# Variants of a minibinder against a Hymenobacteraceae acyltransferase

The target was an acyltransferase from Hymenobacteraceae, or possibly one domain of it.

Target sequence: MKIIEPATTEQFEQYYRLRYQALREPWGQPEGSERLDDDASAIHAMLMNDAGEAVGVCRLHLNTLQEGQLRLMGIRKDQQGKQLGNKLIRYLEERARALGAERMTLEARDYAVNFYRRNGYEVVEKTYLLFGSIQHYRMAKQL

Starting binder: NRLRRAYAEAMAEIAGKKLTRAEYEALATRLIREKGRANGLSDQQRRILIRAAMYAFDRATGRPPPPERDRRKEGDQ

Here is the predicted structure of the unmutated complex.
Amino acid sequence: MKIIEPATTEQFEQYYRLRYQALREPWGQPEGSERLDDDASAIHAMLMNDAGEAVGVCRLHLNTLQEGQLRLMGIRKDQQGKQLGNKLIRYLEERARALGAERMTLEARDYAVNFYRRNGYEVVEKTYLLFGSIQHYRMAKQL
Amino acid sequence: NRLRRAYAEAMAEIAGKKLTRAEYEALATRLIREKGRANGLSDQQRRILIRAAMYAFDRATGRPPPPERDRRKEGDQ
């Protein structure tokens, strides 16, 4: 498997299709909801299998010159539970270091907190309840 | 670091001005493109800096973050 940053129309189509399927479709969100207004200002990473299919996506943006943020981590359903998200995290952490960022942050759902802890992140605050029941946490790591 | 230098140069020219959000966005965009080009930054790097400038402006002026329902899931692992 290798990580690329989408550059062609076809690569972005794969990238956004997987983002939709992993992060919007299960919640009944409409097509198009996978696109964010500030996507042009982010670095996008796509994990590709040897058959050239996208199996993971994530994006990085800077909140400040010192702080990056990971968003929209998605793994293809049949590939979940294989720690493939670790590869995307490491890739984007290195991209953030190259930009001069000193720390990384993210918003994690309660069930993902331990995954990010295994990647060196710590909870820094409780944030909000999605749909009144799904607790989210802000997590951070020094880079 | 070329990215930090370009950003600092652009922000120095904006400092002290009282601007609406639209005025700030236009000026920051122009200056970051100019200083970014002068410092050899890519188009992607310049867009990254513009986003950081707008984020800082919104925080400094009390503009609220996006509504919580617009937040995306993280950590699908």
């Amino acid at each position: 498997m290798k990580i690329i940053e989408p550059a062609t129309t076809e690569q972005f189509e794969q990238y956004y299709r997987l983002r939709y399927q992993a992060l919007r479709e299960p919640w009944g969100q409409p097509e198009g909801s996978e696109r964010l207004d500030d996507d042009a200002s982010a670095i996008h990473a796509m994990l590709m299998n040897d058959a050239g299919e996208a199996v993971g996506v994530c994006r990085l943006h800077l909140n400040t010159l010192q702080e990056g943020q990971l968003r929209l981590m998605g793994i293809r359903k049949d590939q979940q539970g294989k720690q493939l998200g670790n590869k995307l995290i490491r890739y984007l952490e290195e991209r953030a270091r190259a930009l001069g960022a000193e720390r990384m942050t993210l918003e994690a759902r309660d069930y993902a907190v331990n995954f990010y802890r295994r990647n060196g992140y710590e909870v820094v605050e409780k944030t909000y309840l999605l749909f009144g029941s799904i607790q989210h946490y802000r997590m951070a790591k020094q880079l | 670091n070329r990215l930090r230098r370009a950003y600092a140069e652009a922000m120095a020219e904006i400092a002290g001005k009282k601007l609406t959000r639209a005025e700030y966005e236009a000026l920051a965009t122009r200056l970051i493109r100019e200083k970014g080009r002068a410092n050899g930054l890519s188009d992607q790097q310049r867009r990254i800096l513009i986003r950081a400038a707008m984020y800082a402006f919104d925080r400094a002026t009390g503009r609220p973050p996006p509504p919580e329902r617009d937040r995306r899931k993280e950590g699908d692992q």

All structures and changes in binding described here were predicted by computer, and none was measured.

1. The first variant carried Glu74Lys in helix 4 of the binder, where the glutamate formed a salt bridge with target Arg71. The predicted effect was neutral, and the starting design remained the template. The binder shifted, Lys74 only grazed target Arg109, and binder Arg69 came to rest on target Tyr128. The salt bridge was apparently dispensable, or offset by the new contact.

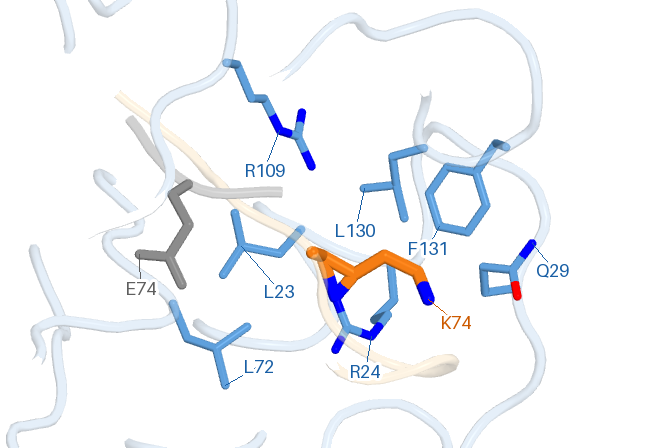
Glu74Lys near target Arg24, Leu72 and Arg109, with the old binder overlaid on the new pose (old side chain gray, new one orange, target residues blue). Here and below, any dashes link polar atoms that lie close in one sampled model; only those that persist from model to model count as bonds in the text.

2. Arg51Tyr replaced a helix 3 arginine that paired with target Asp38, lay against Ser41 and His61, and hydrogen-bonded to His61 and the Leu62 backbone, but sat close to target Arg59. The variant ranked far better and became the template. Tyr51 gave up those polar bonds and packed against target Asp38, Ser41, His61 and Leu62. A neutral ring probably covered this patch well while relieving the repulsion from Arg59.

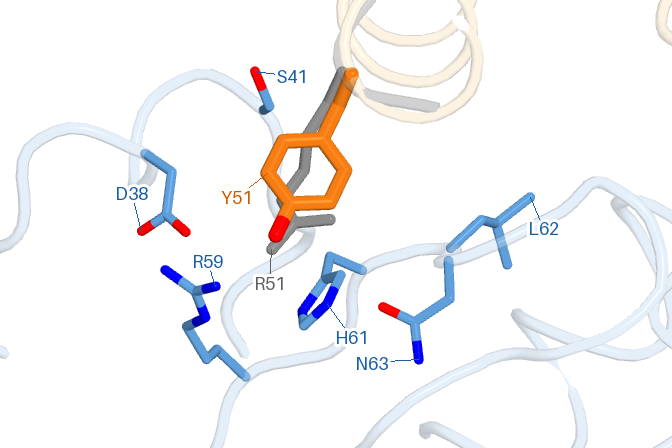
Arg51Tyr among target Asp38, Ser41, Arg59, His61 and Leu62.

3. Glu68Arg reversed the charge of a helix 4 residue that only brushed target Tyr128. It was predicted to impair binding severely and was discarded. Arg68 lay against target Arg71, and binder Gln44 gained contact with target Ile43. Bringing two positive side chains together may have caused the penalty.

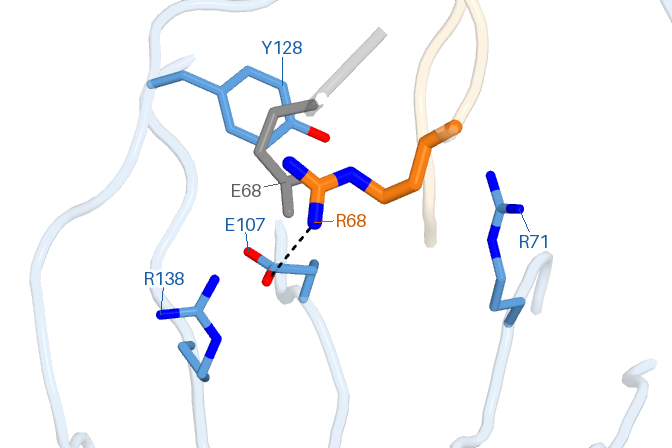
Glu68Arg near target Arg71, Glu107 and Tyr128, with the old binder overlaid on the new pose.

4. Gln45Leu in helix 3 was combined with Arg71Leu in helix 4. The glutamine had lightly touched target Leu99, and the arginine target Tyr128 and Leu130. The predicted effect was positive, and both mutations entered the template. Leu45 still only skimmed Leu99, whereas Leu71 packed against target Glu107; binder Leu3 lost contact with target Leu65. The new helix 4 packing may have helped, but neither mutation was tested alone.

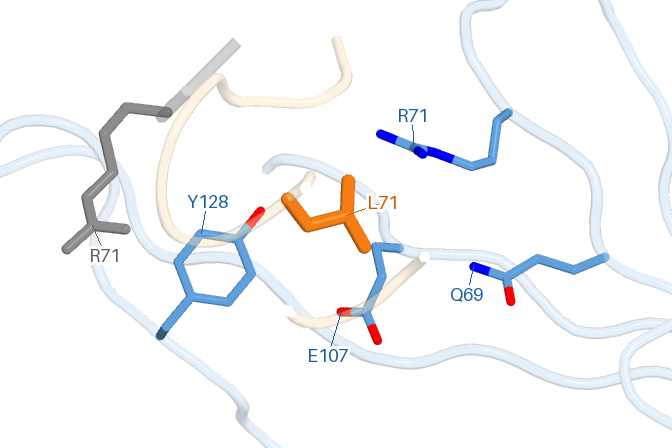
Binder Arg71Leu near target Arg71, Glu107 and Tyr128, with the old binder superposed on the new pose.

5. Arg47Glu altered a helix 3 residue that rested on target Ala40 and hydrogen-bonded to its backbone. The variant ranked worse, so Arg47 stayed. Glu47 instead bonded through its own backbone to target Ser41. Elsewhere, binder Gln44 bonded to the target Ala42 backbone, binder Glu74 paired with target Arg71, and binder Gln77 left target Tyr116. A negative charge may be unwelcome near the acidic loop that includes target Asp38.

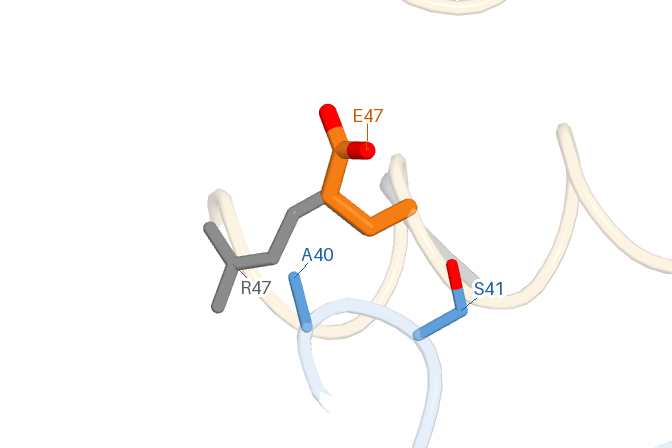
Arg47Glu beside target Ala40 and Ser41.

6. Ala52Val enlarged a helix 3 side chain that scarcely reached target Leu62, Asn63 and Thr64. The mutation was predicted to improve binding and was carried forward. Val52 packed against Leu62 and Thr64, and binder Leu3 regained target Leu65. The two added methyl groups probably filled space that alanine had left open.

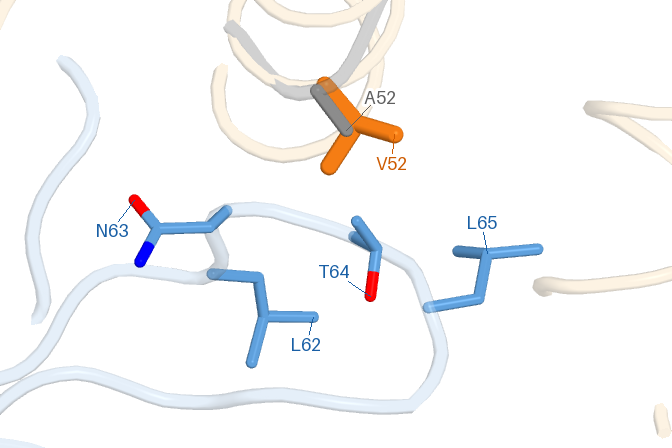
Ala52Val facing target Leu62, Asn63, Thr64 and Leu65.

7. Arg47Trp and Asp70Glu were introduced together. Binder Arg47 contacted target Ala40, while Asp70 in helix 4 formed a salt bridge with target Arg71 and sat near the like charge of target Asp38. The ranking was essentially unchanged, and neither mutation was kept. In a shifted pose, the Trp47 backbone bonded to target Ser41, and Glu70 hardly reached Arg71. These contacts did not explain why the lost interactions cost so little.

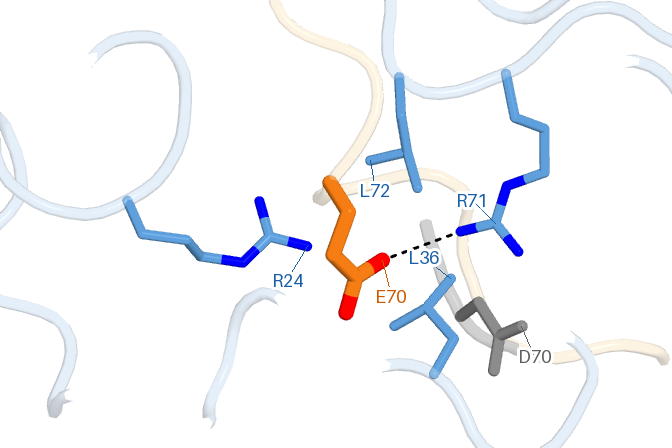
Asp70Glu near target Arg24, Leu36 and Arg71, with the old binder overlaid on the new pose.

8. Tyr51Ile put a branched aliphatic side chain in place of the ring covering target Asp38, Ser41, His61 and Leu62. The predicted effect was negative, and the template kept Tyr51. Ile51 reached only Asp38 and Ser41. The pose shifted, with binder Tyr55 leaving target Thr64 for Asp38 and His61, and binder Asp70 and Leu71 parting from target Arg71 and Glu107, respectively. Isoleucine was probably too short to span the patch.

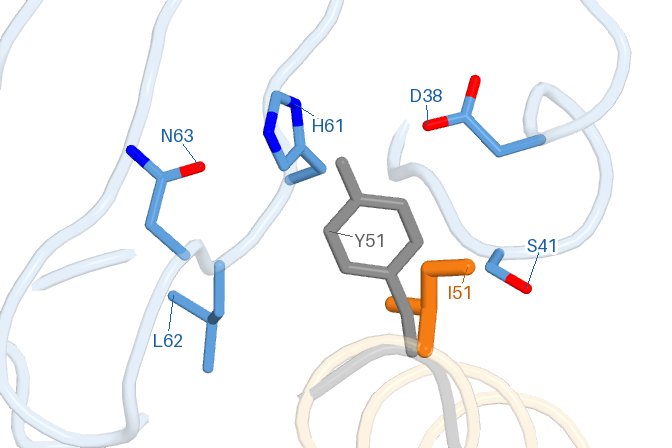
Tyr51Ile among target Asp38, Ser41, His61 and Leu62.

9. Pro66Leu changed a helix 4 residue in marginal contact with target Asp38. The variant ranked level with the template and was not adopted. Leu66 made the same faint contact, suggesting that the larger side chain found nothing more to pack against.

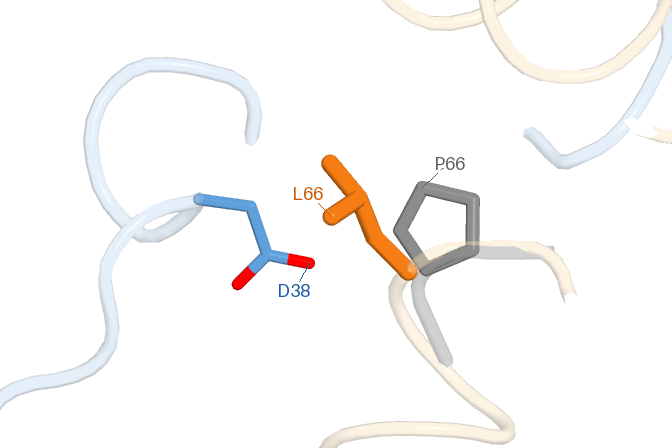
Pro66Leu beside target Asp38.

10. Arg4Lys exchanged one basic residue for another in helix 1, where the arginine lay against target Leu65. Predicted binding was about the same, and Arg4 was retained. Lys4 also lay against Leu65, so either long side chain seemed able to supply this contact. A backbone hydrogen bond from binder Lys73 to target Arg24 and a salt bridge from binder Glu74 to target Arg71 appeared without net benefit.

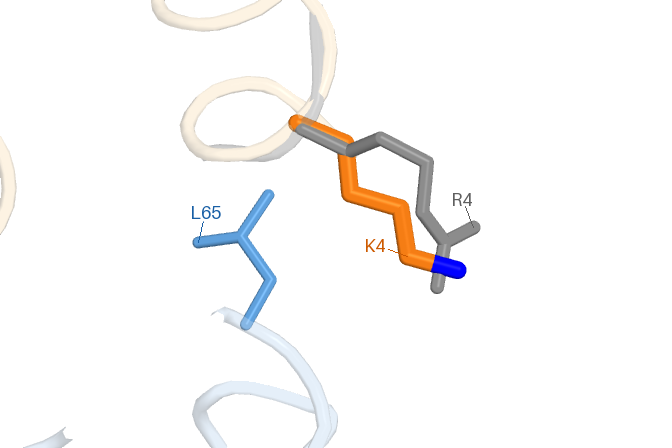
Arg4Lys beside target Leu65.

11. Pro66Ser placed a small polar residue where the proline grazed target Asp38. The predicted effect was neutral, leaving the template as it was. Ser66 had no stable partner on the target, and binder Glu68 approached the like charge of target Asp37. Binder Asp70 lost its salt bridge and binder Leu71 its contact with target Glu107, which suggested that neither interaction was essential.

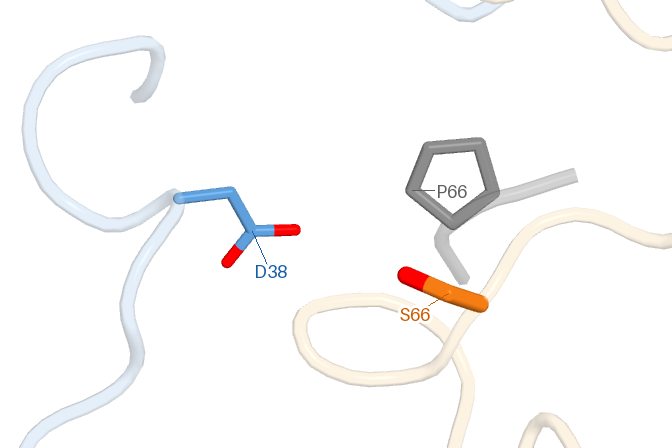
Pro66Ser beside target Asp38.

12. Gly75Asp added a charge to the binder's C-terminal loop, where the glycine lightly touched target Tyr128 and Leu130. The variant ranked about equal to the template and was set aside. In a shifted pose, Asp75 formed a salt bridge with target Arg71 and a backbone-to-backbone hydrogen bond with target Leu72, while binder Glu74 met target Trp27. The rearrangement may have cost as much as these contacts supplied.

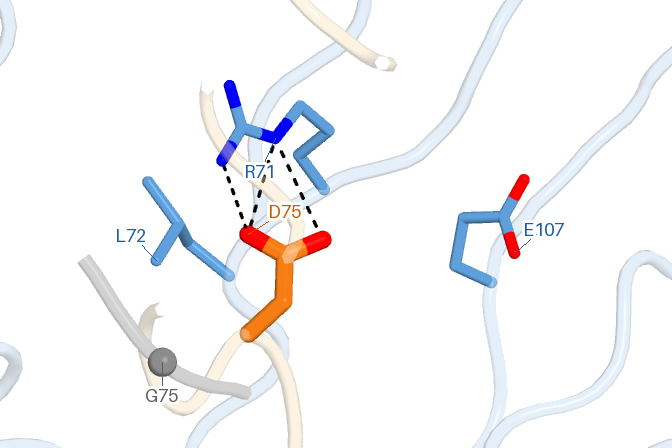
Gly75Asp near target Arg71, Leu72 and Glu107, with the old binder superposed on the new pose.

13. Ile48Tyr and Tyr55Phe were combined in helix 3. The isoleucine had packed against target Ile43 and Leu62, and the tyrosine against target Asn63 and Thr64. The predicted effect was strongly negative, and both were rejected. The binder could not be placed reliably on the target, so no new contacts could be assigned. A ring at position 48 may have been too bulky, although removal of the Tyr55 hydroxyl could also have contributed.

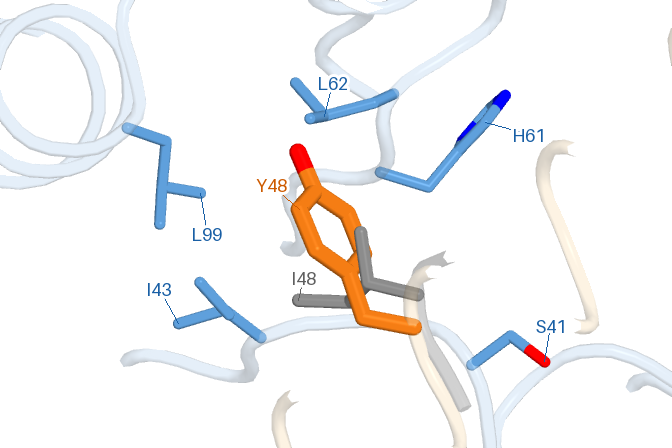
Ile48Tyr near target Ile43, Leu62 and Leu99, with the variant overlaid on the template's pose.

14. Ile48His was paired with Leu71Arg, which restored the binder's original arginine. Ile48 had contacted target Ile43 and Leu62, and Leu71 target Glu107 and Tyr128. The variant ranked far worse and was dropped. His48 bonded to the backbone of target Ser41 and touched Ala42 and Ile43, but lost Leu62. Binder Arg71 kept Tyr128 but lay near the positive charge of target Arg138. Binder Asp70 lost its salt bridge, while binder Arg4 and Gln44 gained polar contacts. Poorer hydrophobic packing and charge repulsion were both plausible causes and could not be separated.

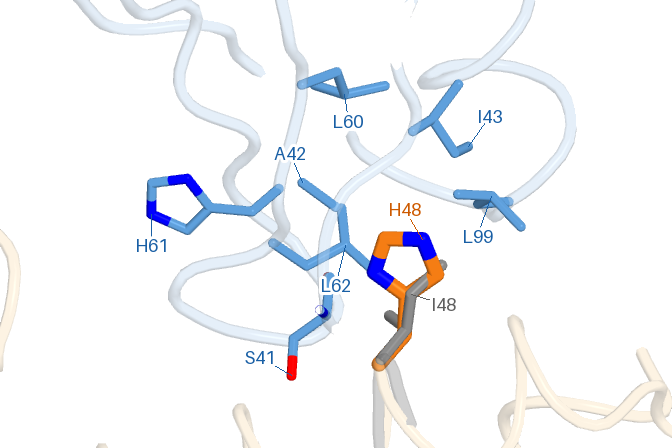
Ile48His among target Ser41, Ala42, Ile43 and Leu62.

15. Pro67Ser removed a helix 4 proline that rested on target His61. No appreciable change in binding was predicted, and the proline stayed. Ser67 made only glancing contacts with target Asp38, His61, Asn63, Gln69 and Arg71, so the proline's packing seemed to contribute little.

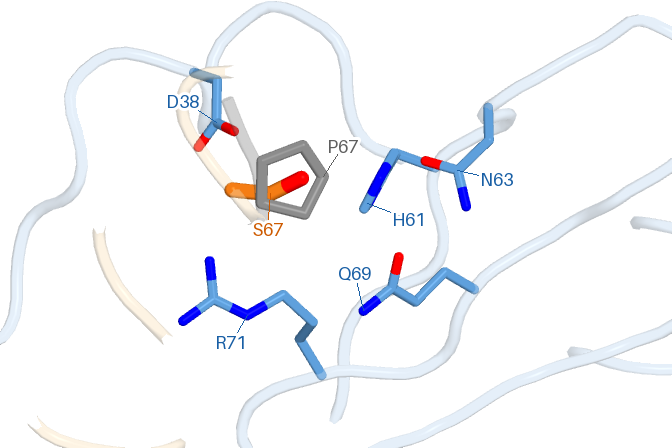
Pro67Ser near target Asp38, His61, Asn63, Gln69 and Arg71.

16. Gln44Trp enlarged a helix 3 residue in loose contact with target Glu5, Ala42, Ile43 and Arg95. It was predicted to impair binding greatly and was not kept. Trp44 packed against Ile43, while binder Ile48 lost its own contact there. Binder Val52, Lys73 and Glu74 gained contacts, and binder Asp70 and Leu71 lost the same ones that had seemed dispensable in variant 11. Displacement of Ile48 by the bulky ring was therefore the likelier cause.

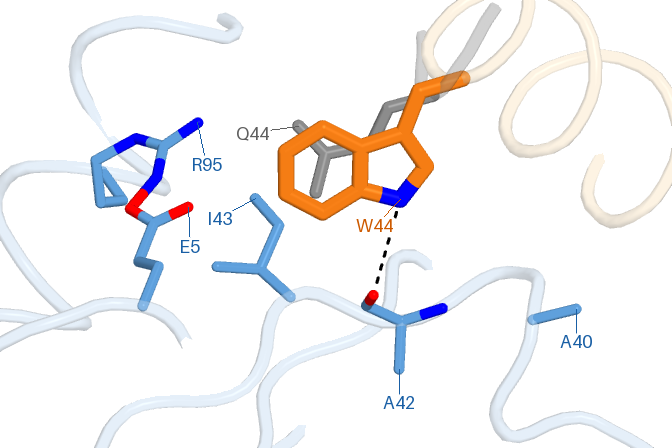
Gln44Trp among target Glu5, Ala42, Ile43 and Arg95.

The best design was variant 6, which carried Gln45Leu, Arg51Tyr, Ala52Val and Arg71Leu. It ranked far better than the starting binder, and its interface was predicted with confidence.

Final binder: NRLRRAYAEAMAEIAGKKLTRAEYEALATRLIREKGRANGLSDQLRRILIYVAMYAFDRATGRPPPPERDLRKEGDQ

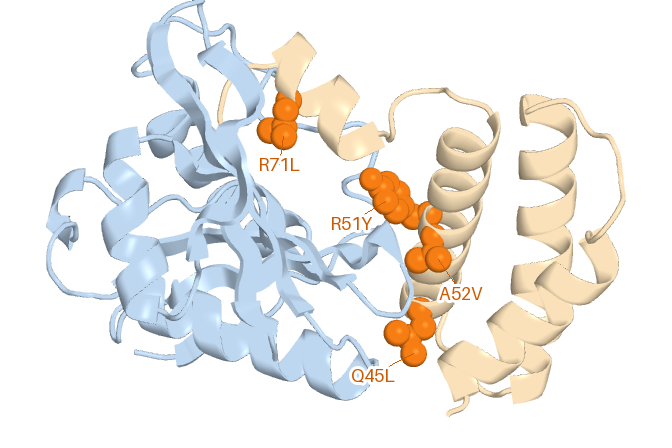
The final complex, with the target in pale blue, the binder in pale orange and the side chains that differ from the start as orange spheres.

The predictions favored an interface carried by closely fitted, uncharged side chains on binder helix 3. At position 51, tyrosine spanned target Asp38, Ser41, His61 and Leu62 and outranked both arginine and isoleucine. At position 52, valine suited target Leu62 and Thr64 better than alanine. Position 48 appeared to need a medium-sized aliphatic residue against target Ile43 and Leu62, although it was only changed alongside other mutations. Around this core, binder Arg47 bonded to target Ala40, binder Tyr55 covered target Asn63 and Thr64, and binder Leu3, Arg4 and Tyr7 gathered on target Leu65. Leucines at binder positions 45 and 71 were favored as a pair, whereas the mutations tried at 4, 66, 67, 74 and 75 made little difference, even when they added a salt bridge. The predictions disfavored tryptophan at binder position 44, glutamate at 47, and positive charge near the target's arginines, most clearly at binder positions 51 and 68.